# Substitutions in a minibinder against a HEPN domain-containing protein

Our target was a HEPN domain-containing protein from Chloroflexota.

Target sequence: MSSSKLSVSWLAQAIQDLEAAQANFEQGRHSLVCFLCHESAVKVIKSFLYKQGAEMVWGEHLSDLCEDAMAFDPSFDFVKSVASLLDKHALATRNPDAVAGAIPFEVYDSTDSEHALEIANEILETVQNKMSEE

Starting binder sequence: SSEIDEYERRIEELMERSLVIRLIFERQLKWFRERGGSSEEEFRRFLREFLENAERLADLLDRLGGQSELEELELRRNQ

Structure prediction before any mutation:
Amino acid sequence: MSSSKLSVSWLAQAIQDLEAAQANFEQGRHSLVCFLCHESAVKVIKSFLYKQGAEMVWGEHLSDLCEDAMAFDPSFDFVKSVASLLDKHALATRNPDAVAGAIPFEVYDSTDSEHALEIANEILETVQNKMSEE
Amino acid sequence: SSEIDEYERRIEELMERSLVIRLIFERQLKWFRERGGSSEEEFRRFLREFLENAERLADLLDRLGGQSELEELELRRNQ
């Protein structure tokens, strides 16, 4: 699959993850919301990198992915600043056993998920605008 | 020029309210100068683009109810 087609596919999946995050917010599943927001943001940045012609984009850390994106557009420094707040969710929510445990579910609340959604939506909007300007 | 002066004033206001925005400005200005940006046109464009991004970030930070965690992360990045 060409990098251009990969970009479209990754963005489509990112949008689906964010829609799922919103639905789970309405269900009060706040740790899952934060997980999905991180998943969505990762896919958004990967979509940008594939649009720039990358052949194989690896990694799950937003800070690293945004640093890679800065080579193409220095304004990803702004994105990196807020996206780094989501990286903590990769550790806390990546293991299904840890998510199924009572502790992560009990410590995540609606404020955590609201902030994750605000950040994930901002990243999606910002990157979509950058890609539509190309 | 008056556009540059106005952009600089608006950026200064944001930097006074946000350490995060100040640290980003310092990095972005350094990158601008290192790439050899020297014309008034290039500098005006840099300031305008920075201001647009910084205003968007400031709006987000207001919605998040503060920026103390982000300030701590940004200070670590600059060490």
């Amino acid at each position: 699959m060409s990098s251009s087609k990969l970009s479209v596919s990754w963005l489509a999946q990112a949008i689906q993850d964010l829609e799922a995050a919103q639905a789970n917010f309405e269900q009060g599943r706040h740790s899952l919301v934060c997980f999905l927001c991180h998943e969505s943001a990762v896919k958004v940045i990967k979509s940008f990198l594939y649009k720039q012609g990358a052949e194989m984009v690896w990694g799950e850390h937003l800070s690293d992915l945004c640093e890679d994106a800065m080579a193409f557009d220095p304004s990803f420094d702004f994105v990196k600043s807020v996206a780094s707040l989501l990286d903590k969710h990769a550790l806390a929510t990546r293991n299904p056993d840890a998510v199924a445990g009572a502790i992560p579910f009990e410590v995540y609340d609606s404020t955590d998920s609201e902030h994750a959604l605000e950040i994930a939506n901002e990243i999606l909007e910002t990157v979509q605008n950058k890609m539509s300007e190309e | 020029s008056s556009e540059i002066d106005e952009y600089e004033r608006r950026i200064e206001e944001l930097m006074e309210r946000s350490l995060v925005i100040r640290l980003i400005f310092e990095r972005q200005l350094k990158w601008f100068r290192e790439r050899g940006g020297s014309s008034e046109e290039e500098f005006r464009r840099f300031l305008r683009e920075f201001l647009e991004n910084a205003e968007r970030l400031a709006d987000l930070l207001d919605r998040l109810g503060g920026q103390s965690e982000l300030e701590e992360l940004e200070l670590r990045r600059n060490q």

Every structure and outcome here was computed, and none was confirmed by experiment.

## Glu69→Gly

For the Glu69→Gly variant, predicted affinity stayed about level with the starting binder, which remained our working design. The glutamate had rested against target Leu85 and formed a salt bridge with Lys88, and glycine did neither. Binder Glu74 took over the bridge, which may have compensated, although other contacts with target Ser81 and Asp77 were lost.

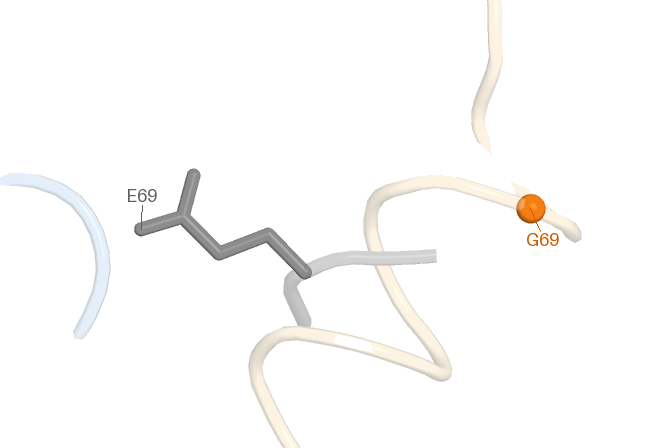
Glu69→Gly, with the old binder overlaid on the new pose and no target residue near enough to draw; close-ups show old side chains in gray, new ones in orange and target residues in blue. The close-ups each come from a single predicted structure, whose polar contacts are dashed; the description keeps to bonds found in a majority of the models.

## Arg27→Trp, Leu64→His and Leu73→Ser

Against the working design, this variant lost heavily on predicted affinity, and it could not be placed reliably on the target. Arg27 had paired with target Asp77, Leu64 had lain against His115 and Ile119, and Leu73 had grazed Ser84 and Leu85. With changes on three helices at once, we could not single out a cause.

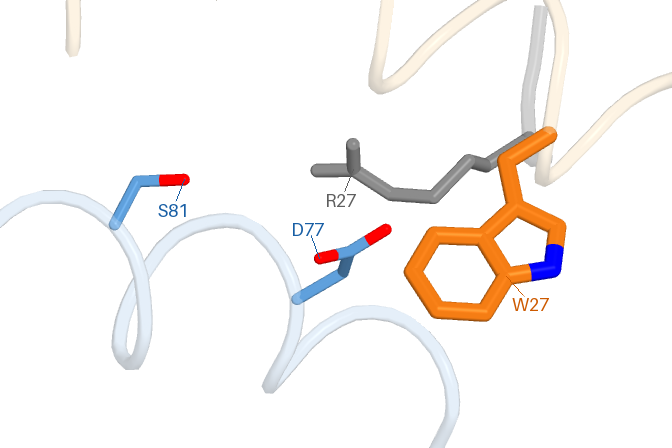
Arg27→Trp near target Asp77 and Ser81, with the variant overlaid on the earlier design's pose.

## Asn53→Glu, Leu60→Phe and Gly66→Leu

Scoring placed this variant above the working design in predicted affinity, and we carried all three substitutions forward. Glu53 kept asparagine's contact with target Phe78 and added a salt bridge to Lys130. Phe60 retained leucine's neighbors on the target, Val82, Glu118 and Glu122, and also reached Ile119. Leu66 met target Leu85 and His115, where glycine had made no lasting contact.

Meanwhile, binder Leu64 shifted from target His115 and Ile119 to Glu118. Burying more nonpolar surface plausibly helped, but the gain belonged to the three substitutions together.

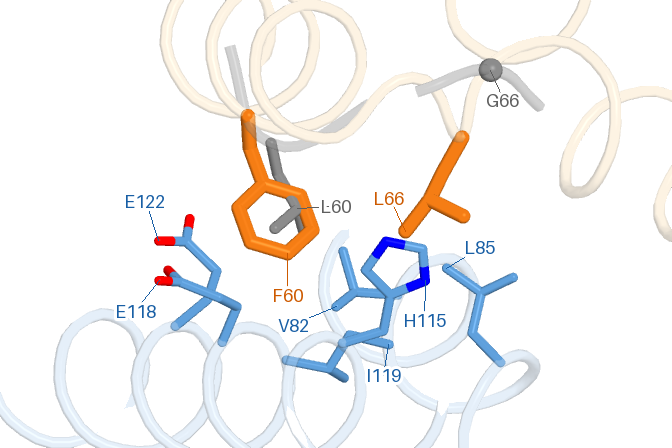
Leu60→Phe and Gly66→Leu among target Val82, Leu85, His115, Glu118, Ile119 and Glu122.

## Phe50→Pro, Arg56→Lys and Leu73→Lys

Note that these substitutions sharply weakened predicted affinity, so the working design stood. Arg56 had formed salt bridges with target Glu122 and Glu125 and a hydrogen bond with Thr126, whereas lysine only skimmed that area. Lys73 had looser contact with target Ser84 than leucine had. Pro50 still touched target Phe78, but proline lacks the backbone hydrogen a helix needs and may have strained binder helix 3. Any of these could have contributed.

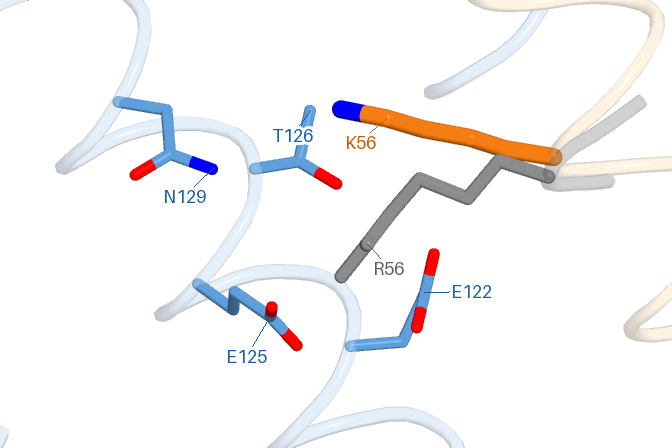
Arg56→Lys beside target Glu122, Glu125, Thr126 and Asn129.

## Arg63→Lys

Our model suggested that Arg63→Lys had little effect on recognition of the target, and we kept arginine. Both side chains formed a salt bridge with target Glu118, so either long, positively charged residue seemed to serve.

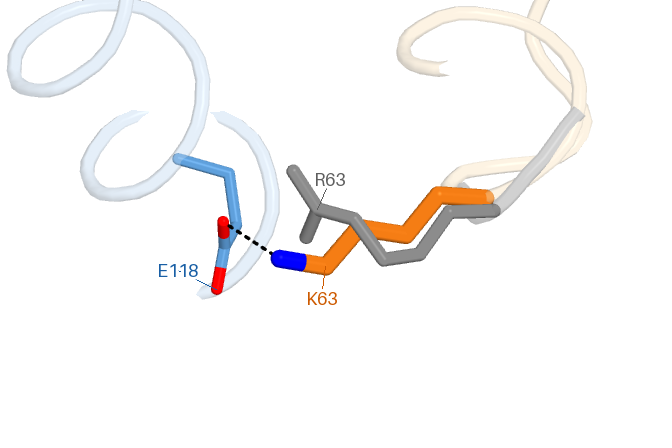
Arg63→Lys beside target Glu118.

## Arg27→Leu, Arg56→Glu and Leu64→Phe

For this variant, predicted affinity fell far below the working design, and no dependable binding arrangement emerged. It removed the arginine paired with target Asp77, reversed the charge facing Glu122 and Glu125, and enlarged the side chain beside Glu118. Without a trustworthy structure, we could not tell which change mattered.

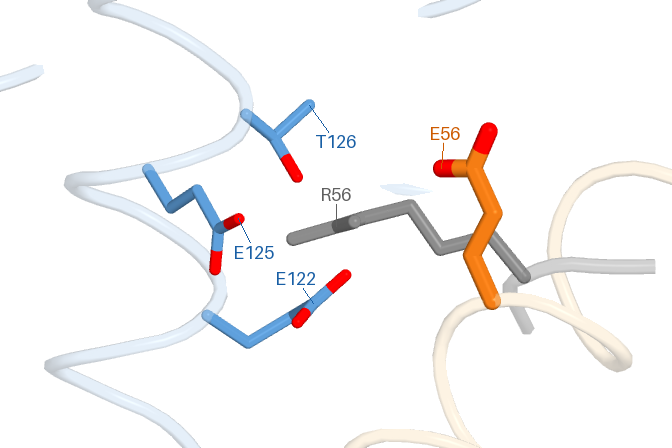
Arg56→Glu with target Glu122, Glu125 and Thr126.

## Val20→Gln, Arg27→Tyr and Glu74→Asn

Against the working design, this variant roughly tied on predicted affinity and was not adopted. Tyr27 exchanged the salt bridge to target Asp77 for contacts with Met70 and Pro74. Asn74 lost the glutamate's hydrogen bond to target Ser81, while Gln20 made one where valine had only brushed the serine. Gains may have offset losses, and in this setting the Arg27 bridge was dispensable.

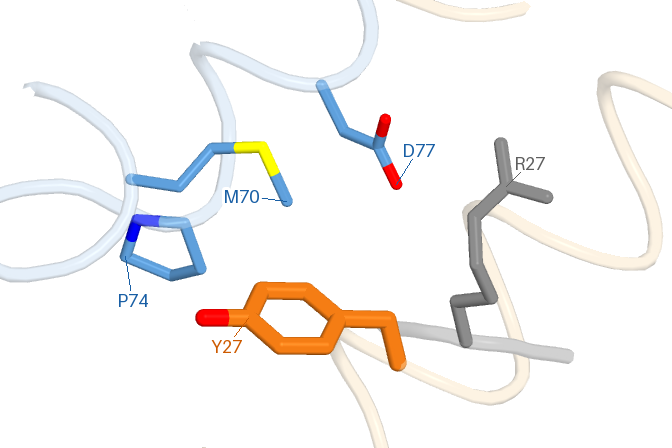
Arg27→Tyr with target Met70, Pro74 and Asp77.

## Phe60→Trp

Scoring placed Phe60→Trp far below the working design in predicted affinity, so phenylalanine stayed. Tryptophan still met target Val82, Ile119 and Glu122, but traded Glu118 for Leu85. Why should such similar contacts cost so much? The contacts alone did not say, although the larger ring may have fitted poorly between the target's helices.

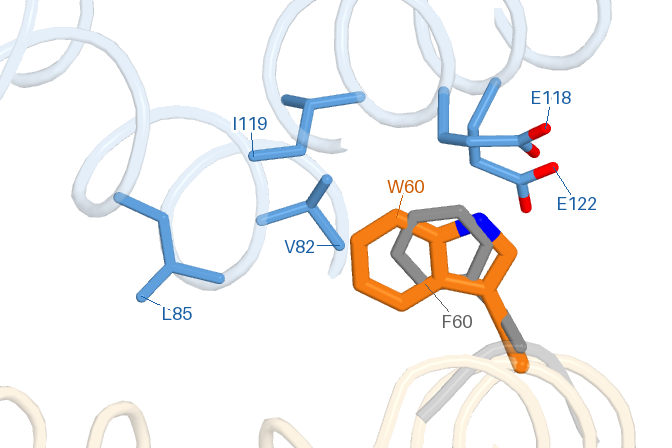
Phe60→Trp among target Val82, Leu85, Glu118, Ile119 and Glu122.

## Arg56→Glu

On its own, Arg56→Glu left predicted affinity about where it was, and we retained arginine. The bonds to target Glu122, Glu125 and Thr126 disappeared, and the new glutamate sat near the equally negative Glu122. Binder Leu64 regained contact with target His115, including a backbone hydrogen bond, which perhaps compensated.

That attractive arginine network was evidently not essential. Its loss alone was therefore unlikely to explain either earlier combination that altered position 56.

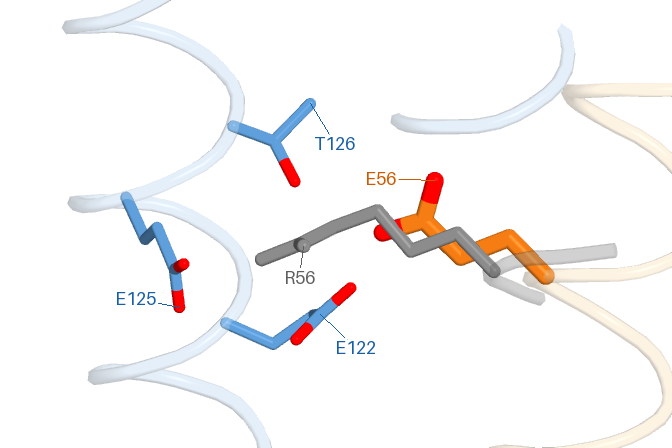
Arg56→Glu facing target Glu122, Glu125 and Thr126.

## Val20→Leu, Leu64→Lys and Arg77→Val

Our model suggested that these substitutions severely hindered recognition, and none was kept. Leu20, like valine, only grazed target Ser81, and Val77 lost the arginine's contact with target Lys80. Lys64 added a salt bridge to target Glu118, but binder Arg63 lost its own, so that bridge merely changed hands. Binder Gln28 and Leu70 also loosened from target Pro74 and Ser81, respectively. The cause remained unresolved.

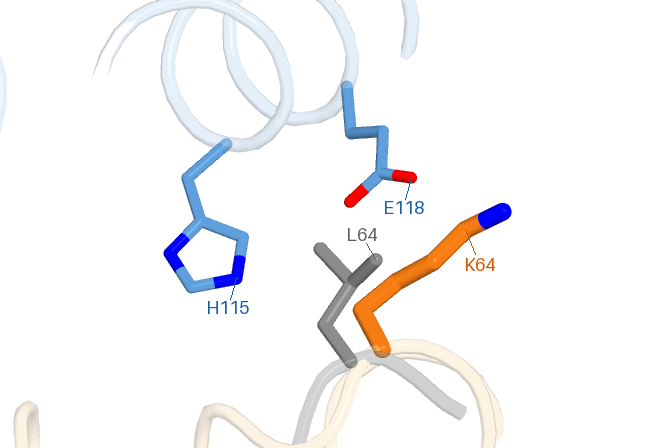
Leu64→Lys near target His115 and Glu118.

## Ile24→Trp, Leu70→Phe and Arg77→Asp

For this variant, predicted affinity dropped steeply relative to the working design, which we kept. Trp24 preserved isoleucine's contact with target Phe78, left Asp77 and hydrogen-bonded to Ser81. Phe70 held target Ser81 but lost Leu85, and the binder's new Asp77 gave up target Lys80 and only brushed Ser84. Binder Ala54 also lost contact with target Phe78. The bulky rings may have disturbed the fit, though neither was tested alone.

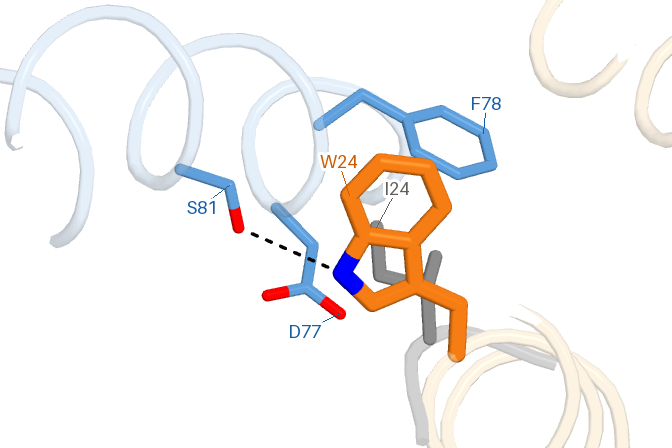
Ile24→Trp with target Asp77, Phe78 and Ser81.

## Phe60→Ala

Against the working design, the Phe60→Ala variant lost by a wide margin on predicted affinity and was set aside. The ring had touched target Val82, Glu118, Ile119 and Glu122, and alanine kept steady contact with none of them. Taken with tryptophan, this suggested a site with a preferred size: alanine probably left a gap, while tryptophan probably crowded it.

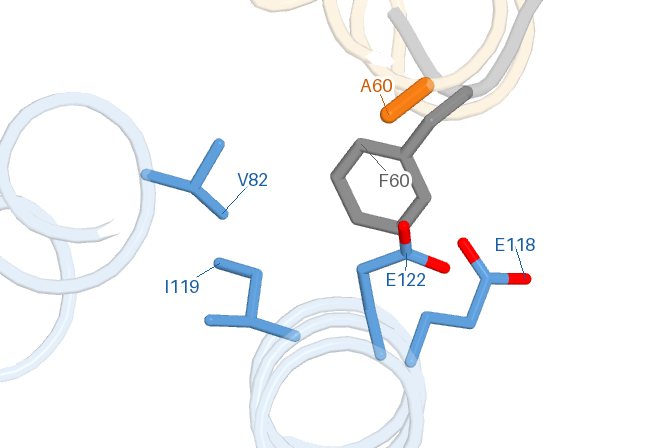
Phe60→Ala with target Val82, Glu118, Ile119 and Glu122.

## Leu73→Val

Scoring put Leu73→Val below the working design in predicted affinity, so leucine remained. Leucine had sat against target Ser84, whereas valine only skimmed Ser84 and Leu85. Valine is shorter and less comfortable in a helix, and either property could explain why this modest change mattered.

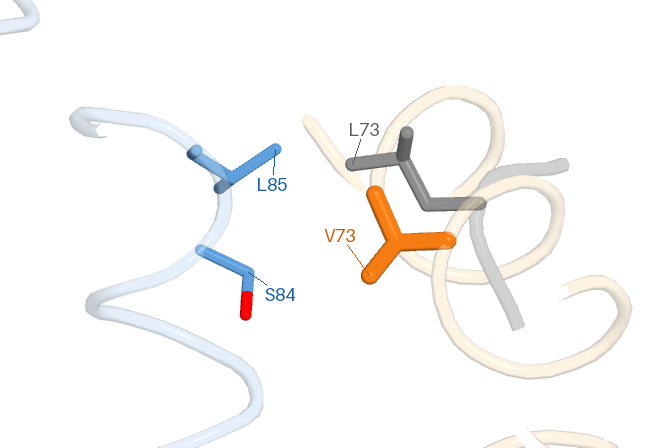
Leu73→Val beside target Ser84 and Leu85.

## Gln28→Leu

Here, Gln28→Leu improved predicted affinity, and the variant became our working design. Glutamine had touched target Pro74 and hydrogen-bonded to its backbone. Leucine gave up that bond but lay against both Pro74 and Phe78. Covering these nonpolar rings was apparently worth more than a hydrogen bond that water could also supply.

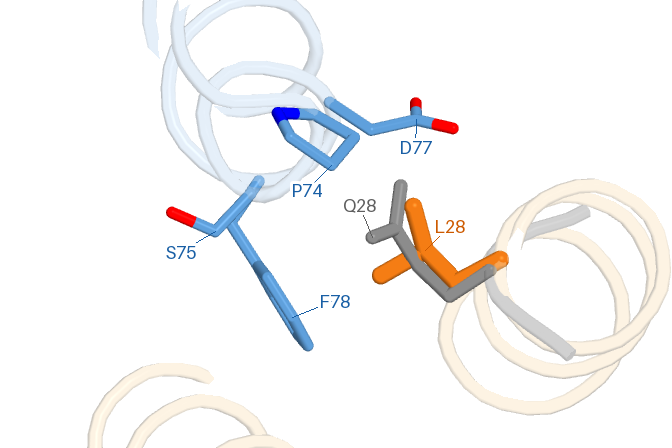
Gln28→Leu near target Pro74, Ser75, Asp77 and Phe78.

## Glu53→Gln

Our model suggested that Glu53→Gln made little difference to recognition, and we stayed with glutamate. Glutamine kept the contact with target Phe78 and replaced the Lys130 salt bridge with hydrogen bonds to Lys130 and Ser75. A neutral polar group seemed to do about as well as a charged one.

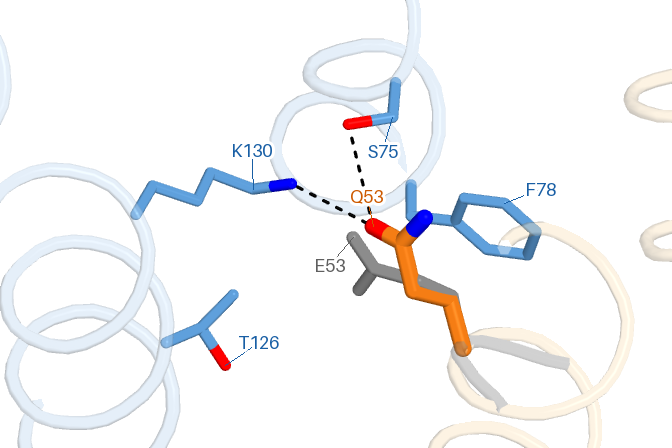
Glu53→Gln with target Ser75, Phe78, Thr126 and Lys130.

## Glu53→Arg

For the Glu53→Arg variant, predicted affinity also held about level, leaving the working design unchanged. Arginine rested against target Ser75 and Phe78 but put a positive charge near Lys130, in place of the salt bridge. Elsewhere, binder Leu64 and Leu66 picked up contacts with target His115 and Leu85, respectively. Every residue seen at position 53 had touched Phe78, which perhaps mattered more than charge.

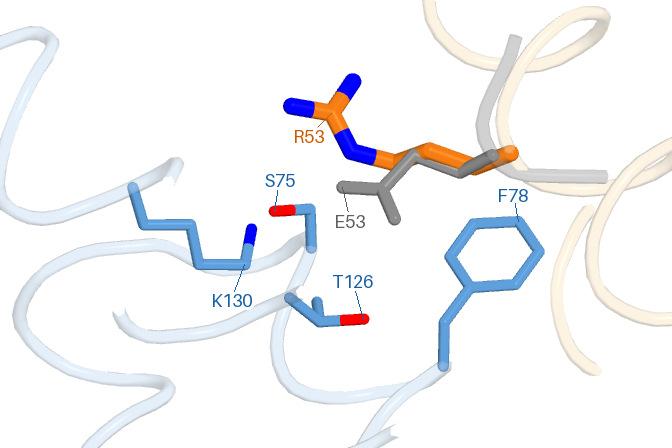
Glu53→Arg with target Ser75, Phe78, Thr126 and Lys130.

## Ile24→Lys, Glu53→Asn and Arg77→Asp

Against the working design, this variant came out about even on predicted affinity and was not carried forward. Asn53 kept target Phe78 but lost the Lys130 bridge. Binder Arg77 had been touching target Lys80 and bonding to Asp77 and Ser81, and aspartate lost all of this.

Lys24, however, maintained isoleucine's contacts with target Asp77 and Phe78 while adding a salt bridge and a backbone hydrogen bond to Asp77, plus a hydrogen bond to Ser81. It may have taken over the arginine's role from another helix.

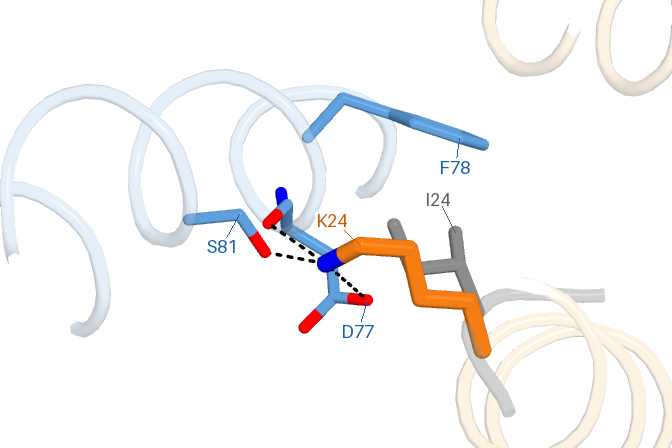
Ile24→Lys with target Asp77, Phe78 and Ser81.

## Glu53→Asn, Ala54→Leu and Phe60→Tyr

Scoring placed this variant far below the working design in predicted affinity, with no credible placement on the target, and it was dropped. Asn53 had just been tolerated in another combination, so suspicion fell on its companions. Leucine added bulk where Ala54 had sat against target Phe78, and tyrosine added a hydroxyl to the ring that had faced Val82 and Ile119. Either could have spoiled a close fit.

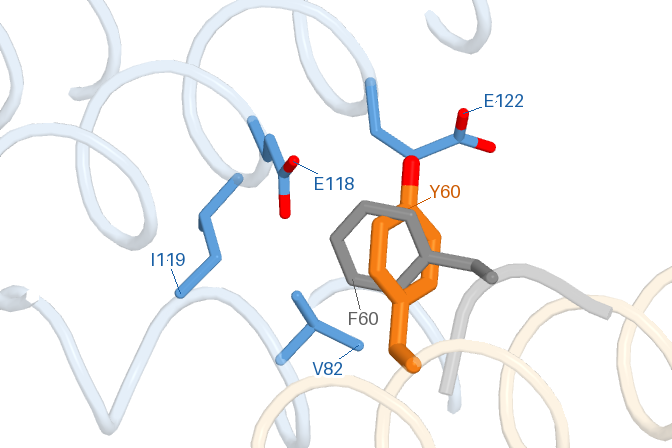
Phe60→Tyr with target Val82, Glu118, Ile119 and Glu122.

## The final design

The best design carried Gln28→Leu, Asn53→Glu, Leu60→Phe and Gly66→Leu. Its predicted affinity was far better than the starting binder's, and its interface was modelled with confidence.

Final binder sequence: SSEIDEYERRIEELMERSLVIRLIFERLLKWFRERGGSSEEEFRRFLREFLEEAERLADFLDRLGLQSELEELELRRNQ

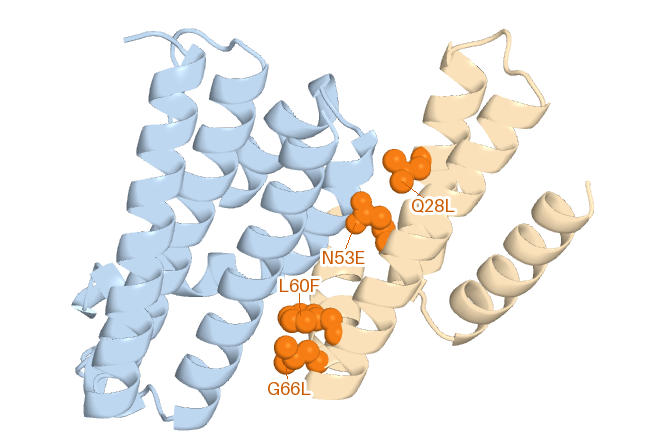
The whole final complex, with the target in pale blue, the binder in pale orange and side chains that differ from the start as orange spheres.

## What this target wanted from a binder

Above all, the predictions favored well-fitted nonpolar side chains. Target Phe78 was surrounded by binder Ile24, Leu28, Phe50, Glu53, Ala54 and Leu57, with Leu28 and Trp31 covering Pro74. At position 28, leucine did better than a hydrogen-bonding glutamine. At position 60, facing target Val82 and Ile119, phenylalanine was strongly preferred to both alanine and tryptophan. Binder Leu70 and Leu73 covered the stretch from target Ser81 to Leu85, with leucine preferred to valine at 73. Leu66, against target His115, was favored only as part of a combination.

The charged positions were more forgiving in the predictions. Binder position 63 accepted arginine or lysine opposite target Glu118, positions 53 and 56 tolerated charge reversal, and position 69 tolerated glycine. Target Asp77 kept a positively charged partner in the final design through binder Arg27 and Arg77, though each could be replaced when other substitutions came along.

The predictions argued most clearly against overfilling or emptying the site at position 60 and against shortening Leu73. More tentatively, because these appeared only in combinations, they discouraged proline at 50, extra bulk at 24, 54 or 70, and replacing Leu64. Overall, they favored getting the nonpolar fit right before adding salt bridges.